Antibody Fv variants against the carrier domain of equisetin synthetase eqxS

The target was the carrier domain of equisetin synthetase eqxS from Fusarium heterosporum.

Target sequence: EILTPSEQRLSELWRRVLPLDPGTLTHESDFFLIGGNSILLVKLQTLLRQVSWTAPKLVTLMGSSTLGAMAGVLEDCG

Starting Fv, numbered sequentially along each chain: VH: EVTLKESGPALVKPTQTLTLTCTFSGFSLSKYIIGLGWIRQPPGKALEWLANIAYDDSKVYNPSLKNRLTISKDTSKNQVVLTMTNMDPVDTATYYCARSYFLSIDVWGQGTMVTVSS VL: DIQMTQSPSSLSASVGDRVTITCLASEDIDDFLAWYQQKPGKAPKLLIYAADVLESGVPSRFSGSGSGTDYTLTISSLQPEDFATYYCQQLYSNDYTFGGGTKVEIK

Structure prediction before any mutation:
């Protein structure tokens, strides 16, 4: 399955945050089901702010926890 | 097609303020993962990052130059503007507008050469 | 402030050679590193991000490796169009510093 450019880049951030290698990630991979938790989501938000200079609120990231949905949030601000 | 085009003076006198405008097209500055900024390159020397601005008006500046730099945007005109105060001949460089797409600078303008001399 | 030390500053190579360029960060940058190619009179072009991920459309002869403070760009079989200057950039801290560049010249 081919990831979009934003999904591919987001997957690299997920790999930096997650404690174990999640293997192959897909649009449907869920941050919380593959080892993520709220503490790690805060770390992810911090990394997003670092590499993008801004980031969605935690509640928004929490509600869009699949790779595809989270990438969609990053593409759709406004 | 994503494009970035720099405009501004080719020649600036020492102590003057440089104002550069980047006009962009093919995308909107309305996504968390997209930023616009400026990178410069003195003739024959390495690249130096200057500043970046995100959709929510968040701004980051090169710490060594932050006292001299101001970045702003006008999304209704698809423009980002850099102002650099107190220009000196060492600031002679090609100035690039650049799009950040997190973890990288993925699109660069052609650059505009700015010479600082009396 | 993270300093990026790039080596060598220049090298001469023949078509078909394996070329290795290194970039040393003054502190751990957690693979937040990109590589760029710049030809004379042109803007840089992104080759690799996140230390080892090829940008779309970049030939597979380019590869990135490394971790922590030590990073490498490798061109497995140099082609005529690869003669250029290469830069690394850290994207870990908000000073986003570039290496000094490596000029790859035809032998």
């Amino acid at each position: 399955e081919i990831l979009t450019p934003s999904e591919q880049r987001l997957s690299e951030l997920w790999r930096r945050v997650l404690p174990l290698d999640p293997g192959t990630l897909t649009h449907e991979s869920d941050f919380f089901l593959i080892g993520g938790n709220s503490i790690l989501l805060v770390k992810l938000q911090t990394l997003l702010r670092q590499v993008s200079w801004t980031a969605p609120k935690l509640v928004t990231l929490m509600g869009s926890s699949t790779l595809g949905a989270m990438a969609g949030v990053l593409e759709d601000c406004g | 097609e994503v494009t970035l085009k720099e405009s501004g003076p080719a020649l600036v006198k020492p102590t003057q303020t440089l104002t550069l405008t980047c006009t962009f097209s093919g995308f909107s500055l309305s996504k968390y993962i997209i930023g616009l900024g400026w990178i410069r390159q003195p003739p024959g020397k390495a690249l130096e990052w200057l500043a970046n601005i995100a959709y929510d008006d968040s701004k980051v500046y090169n710490p060594s130059l932050k006292n001299r730099l101001t970045i702003s945007k006008d999304t209704s005109k698809n423009q980002v503007v850099l102002t650099m105060t107190n220009m000196d001949p060492v600031d002679t460089a090609t100035y690039y507008c650049a799009r950040s797409y997190f973890l990288s600078i993925d699109v660069w303008g052609q650059g505009t050469m700015v010479t600082v001399s009396s | 402030d993270i300093q990026m030390t790039q080596s060598p500053s220049s090298l001469s190579a023949s078509v078909g050679d394996r070329v290795t360029i290194t970039c040393l960060a003054s502190e751990d940058i957690d693979d937040f590193l990109a590589w760029y190619q710049q030809k004379p009179g042109k803007a840089p072009k992104l080759l690799i991000y996140a230390a080892d991920v090829l940008e779309s459309g970049v030939p597979s002869r380019f590869s990135g490796s490394g971790s922590g403070t030590d990073y490498t760009l490798t061109i497995s079989s140099l082609q005529p169009e690869d003669f250029a200057t290469y830069y690394c950039q850290q994207l870990y801290s908000n000073d986003y510093t570039f290496g000094g560049g490596t000029k790859v010249e035809i032998k």

All structures and effects on binding were computed, not measured, and reflect how a structure prediction model judged the interface.

(1) Heavy Y101D replaced a CDR-H3 tyrosine that lay against target P5, S6 and R9 and formed hydrogen bonds with S6, R9 and E75. Computed binding fell far below that of the starting design, which remained the baseline. The variant could not be placed reliably on the target. Aspartate probably lacked the surface and reach to stand in for the ring.

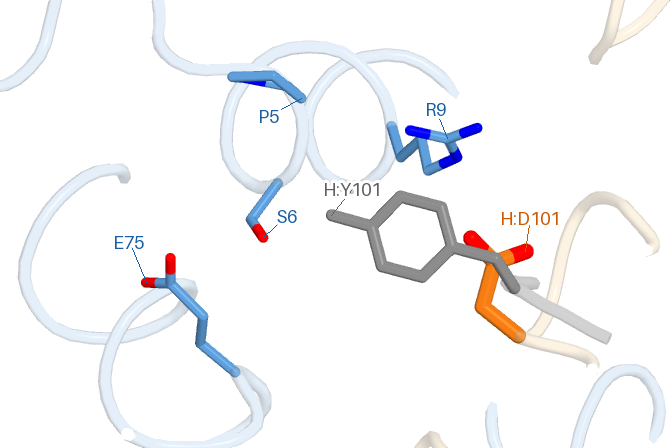
Heavy Y101D is shown with the old side chain in gray, the new one in orange, and target P5, S6, R9 and E75 in blue. The close-ups each come from a single predicted structure, whose polar contacts are dashed; the discussion ignores those that don't recur across predictions.

(2) Heavy Y101E put a longer acid in place of the same tyrosine, beside target P5, S6, R9 and E75. It too scored far below the baseline and gave no dependable pose. Any attraction to target R9 apparently failed to offset the lost packing, and target E75 may have repelled the added charge.

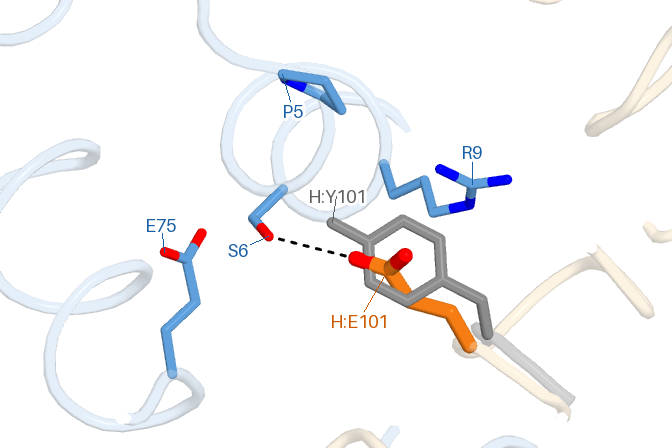
Heavy Y101E is shown with target P5, S6, R9 and E75.

(3) Heavy K31N removed a CDR-H1 lysine that rested on target E75 and formed a salt bridge with it. Computed binding was essentially unchanged, and the lysine stayed. Asparagine still touched target E75, although heavy Y101 lost its hydrogen bond to that residue. The salt bridge therefore seemed to contribute little, as is common for exposed ion pairs.

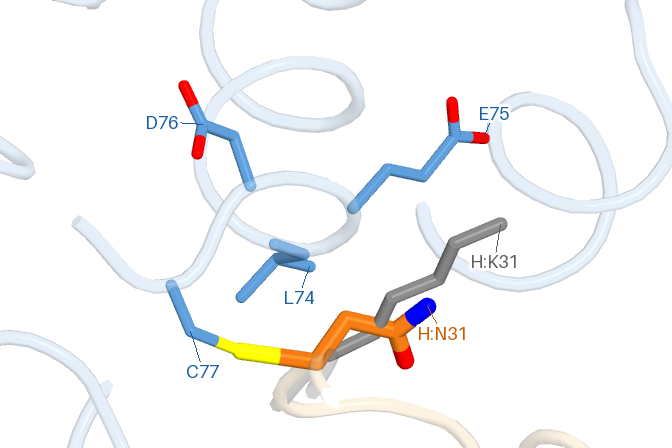
Heavy K31N is shown with target L74, E75, D76 and C77.

(4) Heavy F102W enlarged a CDR-H3 ring that sat among target R9, L10, L13, V51, S52 and L74. Computed binding went down sharply. No reliable complex emerged, which suggested that the indole was too bulky for this largely hydrophobic pocket between helices.

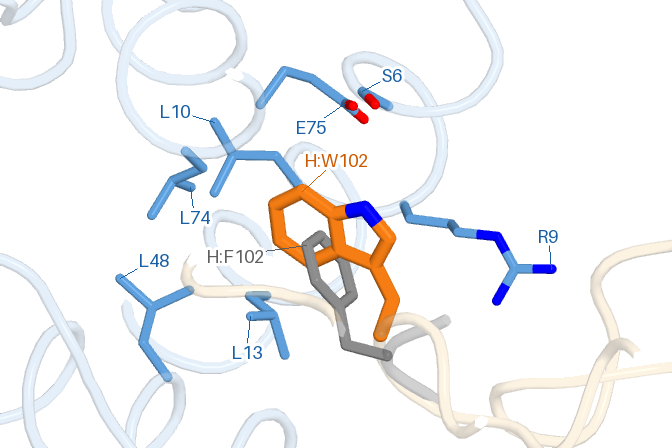
Heavy F102W is shown among target R9, L10, L13, L48 and L74.

(5) Heavy Y101S exchanged the ring lying on target P5, S6 and R9 for a small, neutral side chain. The variant scored below the baseline, and its position on the target was uncertain. The drop was milder than with either acid, consistent with one cost for losing the ring and another for adding negative charge.

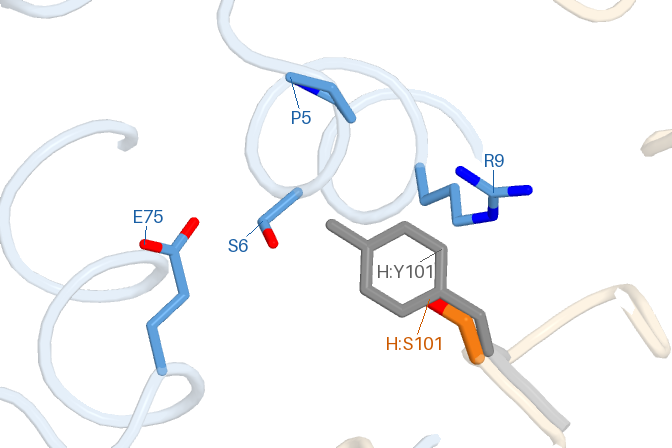
Heavy Y101S is shown with target P5, S6, R9 and E75.

(6) Heavy S30R changed a CDR-H1 serine whose backbone was hydrogen-bonded to that of target C77. It scored about level with the baseline and was not kept. Arginine lost that bond and only grazed target D76, so the position appeared to be peripheral.

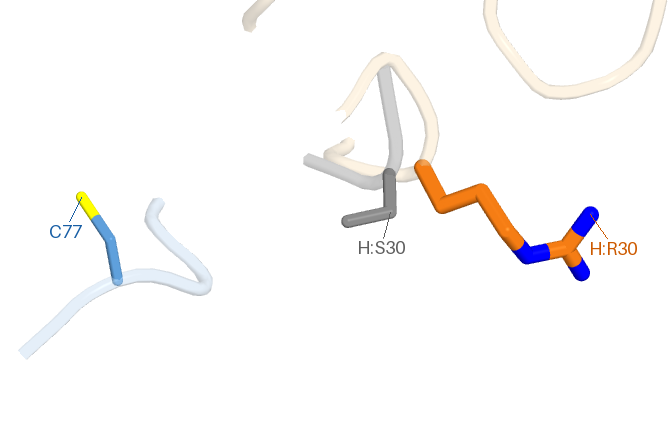
Heavy S30R is shown beside target C77.

(7) Heavy K31S shortened the side chain that formed the salt bridge with target E75. Computed binding went up, and this variant became the baseline. Serine stayed against target E75 and formed hydrogen bonds to the backbone of L74 and E75. A short hydroxyl side chain probably secured this helix end better than a flexible lysine did.

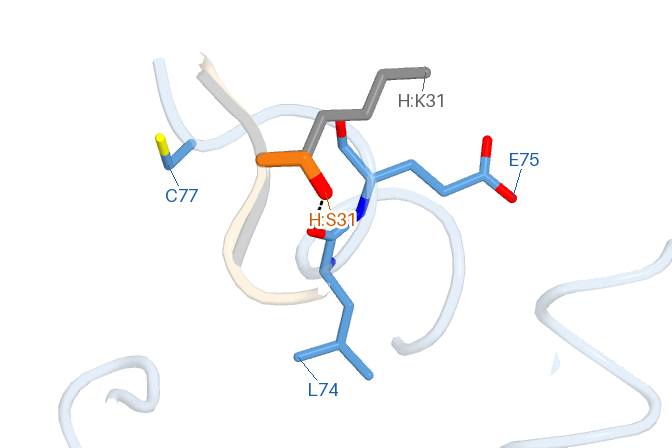
Heavy K31S is shown with target L74, E75 and C77.

(8) Light D30A removed a CDR-L1 acid that touched target R16 and bonded to it through the backbone. Computed binding held steady, and the baseline stood. Alanine still met target R16, but the hydrogen bond was gone, as were the contacts with that arginine from light F32 and the light D31 salt bridge. These interactions seemed to carry little weight.

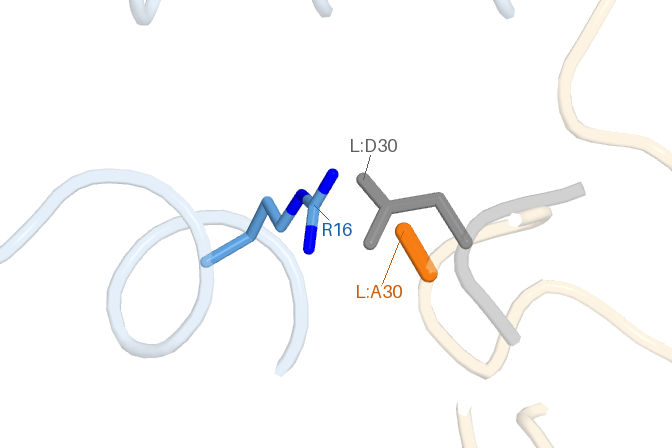
Light D30A is shown beside target R16.

(9) Light A50S added a hydroxyl to a CDR-L2 alanine resting on target E12. The variant scored much like the baseline and was set aside. Serine kept the same contact, probably because it was nearly as small, and the salt bridge from light D31 to target R16 again disappeared at no evident cost.

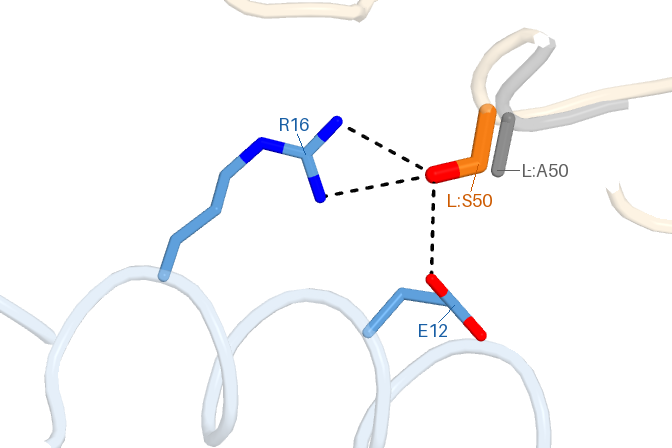
Light A50S is shown with target E12 and R16.

(10) Heavy Y101D was tested again, now alongside heavy S31, where the tyrosine still contacted target P5, S6 and R9 but had no bond to E75. It scored far below the baseline, with no trustworthy pose. This pointed to the contacts along the target's first helix, more than the E75 bond, as the source of the tyrosine's value.

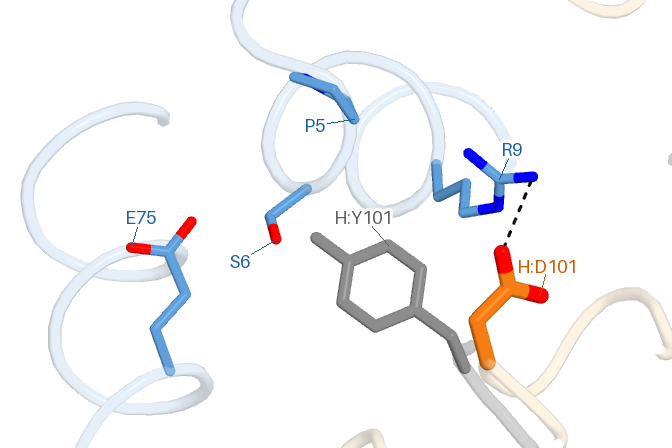
Heavy Y101D is shown with target P5, S6, R9 and E75.

(11) Light F32E replaced a CDR-L1 ring that covered target L13, R16, L47 and V51. Computed binding went down. Glutamate formed a salt bridge with target R16 but abandoned the three nonpolar residues, while light D30 and D31 lost their bonds to the arginine. The new ion pair was evidently a poor trade for hydrophobic packing.

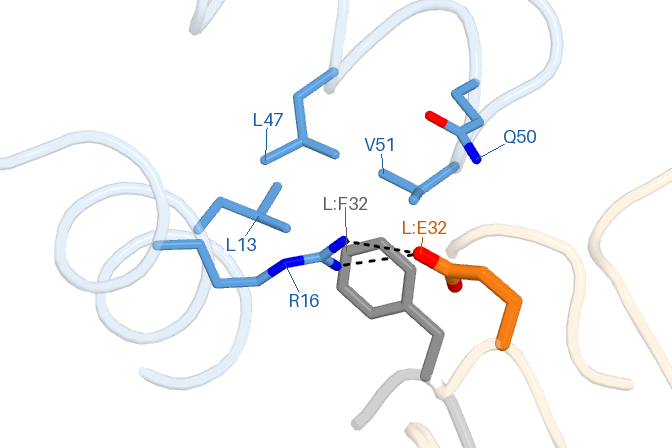
Light F32E is shown with target L13, R16, L47, Q50 and V51.

(12) Heavy Y55W enlarged a CDR-H2 ring that touched target T54 and C77. There was no appreciable change in computed binding, and the mutation was not retained. Tryptophan touched only target C77, and heavy D56 no longer packed against target T54. The extra ring area apparently found nothing useful to cover.

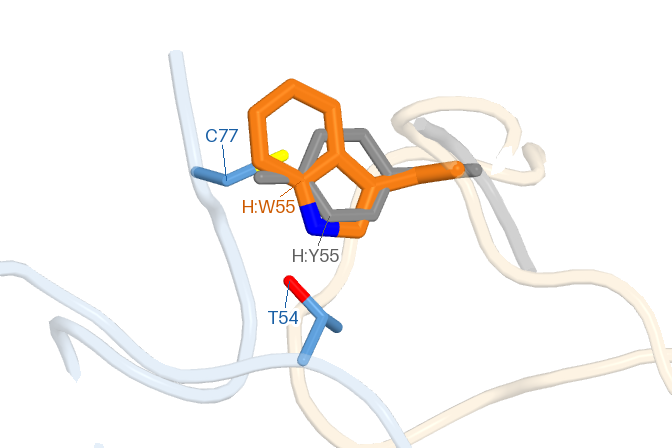
Heavy Y55W is shown with target T54 and C77.

(13) Heavy Y32I altered a CDR-H1 tyrosine that spanned target T54, A55, P56, V73, L74 and C77. The result scored below the baseline. Isoleucine preserved the backbone hydrogen bond to target L74 and most of the packing, but no longer reached V73 or C77. The longer ring was probably needed to bridge the target's loop and its C-terminal end fully.

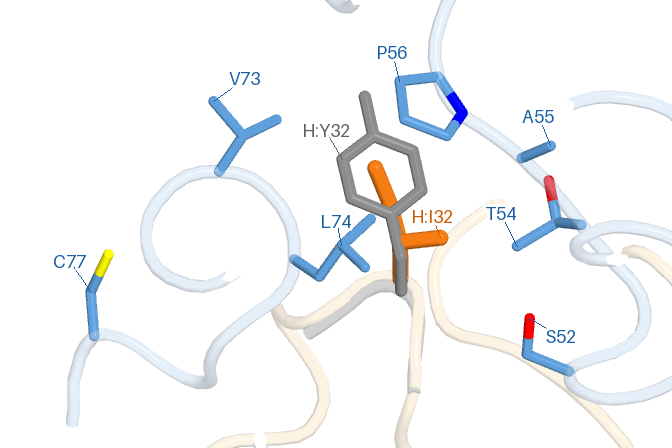
Heavy Y32I is shown with target T54, A55, P56, V73, L74 and C77.

(14) Heavy Y55H placed a smaller ring where tyrosine had touched target T54 and C77. It scored above the baseline and was carried forward with heavy K31S. Histidine kept both contacts and added a hydrogen bond to target T54, while light Y92 gained packing against target Q50. A compact, polar ring may have suited the loop threonine better than either larger aromatic.

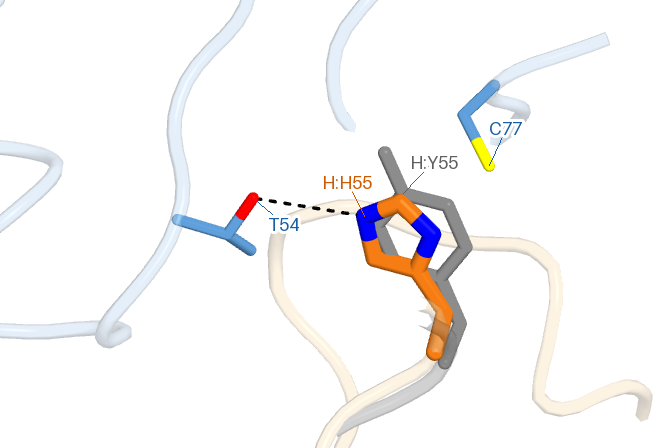
Heavy Y55H is shown with target T54 and C77.

(15) Heavy F102L trimmed the residue that, in the current baseline, contacted target R9, L10, L13, L48, V51 and L74. Computed binding rose, and the mutation joined the baseline. Leucine kept the backbone hydrogen bond to target R9 but packed against only R9 and L13. Among other shifts, heavy Y101 gained a hydrogen bond to target S6, and heavy L103 moved from target R9 to E12. The reduced packing did not itself explain the gain, though relief of crowding would fit both this result and that for tryptophan.

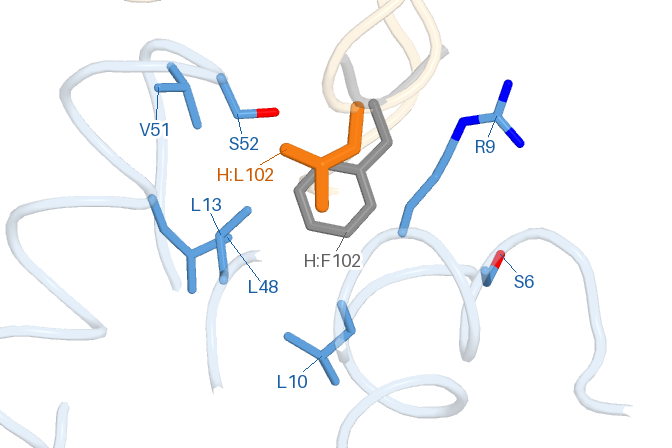
Heavy F102L is shown among target R9, L10, L13, L48 and V51.

(16) Heavy S30L put a hydrophobic side chain on the residue whose backbone bonded to target C77. The variant scored on a par with the baseline, so serine stayed. Leucine kept that bond and added no contact, as expected if the side chain played little part.

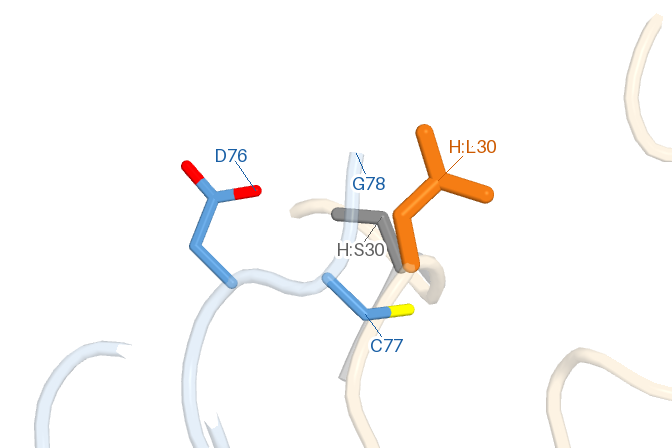
Heavy S30L is shown with target D76, C77 and G78.

(17) Heavy S31R introduced a long, positive side chain where serine bonded to the backbone of target L74 and E75. Computed binding dropped steeply. Arginine touched target E75 and D76 and kept the bond to the E75 backbone, but lost the one to L74 and formed no salt bridge. Heavy S30, Y32 and H55 all lost contact with target C77, suggesting that the added bulk displaced the target's tail.

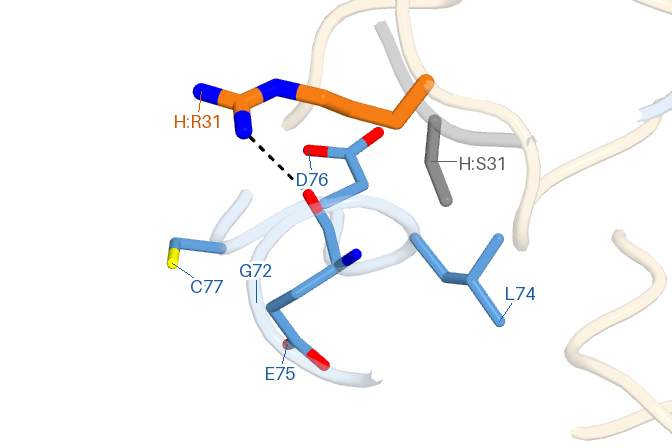
Heavy S31R is shown with target L74, E75, D76 and C77.

(18) Light A50Y substituted a large ring for the methyl group next to target E12. This variant scored below the baseline. Tyrosine still touched target E12, but contacts shifted elsewhere: heavy L102 reached target L48, while heavy Y101 lost its backbone bond to target R9, and heavy I33 and A54 lost packing on target E75 and T54. The ring may have nudged the whole Fv out of position.

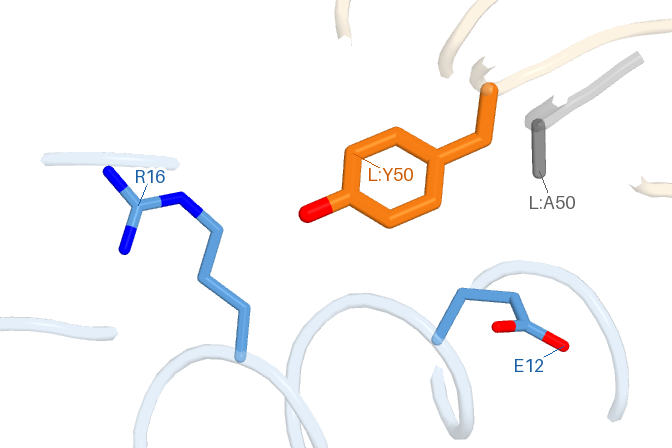
Light A50Y is shown with target E12 and R16.

The best design was variant 15, which combined heavy K31S, Y55H and F102L. It scored far above the starting design, and its interface was predicted with confidence.

Final sequence: VH: EVTLKESGPALVKPTQTLTLTCTFSGFSLSSYIIGLGWIRQPPGKALEWLANIAHDDSKVYNPSLKNRLTISKDTSKNQVVLTMTNMDPVDTATYYCARSYLLSIDVWGQGTMVTVSS VL: DIQMTQSPSSLSASVGDRVTITCLASEDIDDFLAWYQQKPGKAPKLLIYAADVLESGVPSRFSGSGSGTDYTLTISSLQPEDFATYYCQQLYSNDYTFGGGTKVEIK

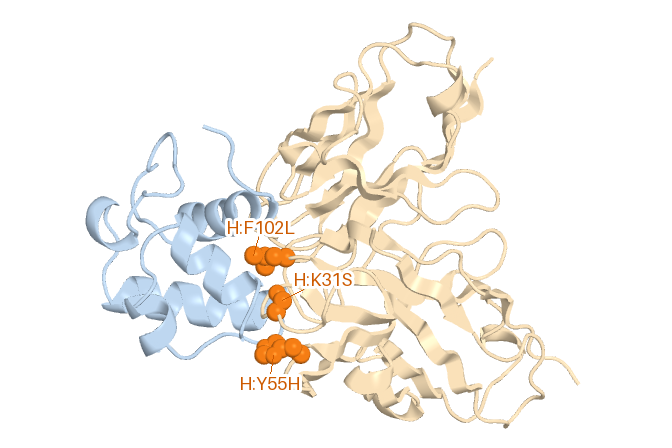
The final complex is shown with the target in pale blue, the binder in pale orange, and the side chains changed by heavy K31S, Y55H and F102L as orange spheres.

Overall, the predictions favored aromatic rings at three sites: heavy Y101 against target P5, S6 and R9; heavy Y32 between the target's T54 to P56 loop and its C-terminal end; and light F32 over target L13, L47 and V51. Around these they preferred compact side chains: leucine at heavy 102 beside target R9 and L13, serine at heavy 31 to bond with the target backbone, and alanine or serine at light 50. Histidine was favored at heavy 55, although its hydrogen bond to target T54 was absent from the final model, leaving the reason uncertain. In that model, heavy S104 and light E55 also engaged target R9, and light Y96 engaged target W53, but these positions were not varied.

Heavy 30 and light 30 tolerated the mutations tried. The predictions argued against acids or serine at heavy 101, against giving up the ring at position 32 of either chain, and against large side chains at heavy 31, heavy 102 and light 50. Among these variants, a well-sized side chain did more for computed binding than a charge opposite to that of a nearby target residue.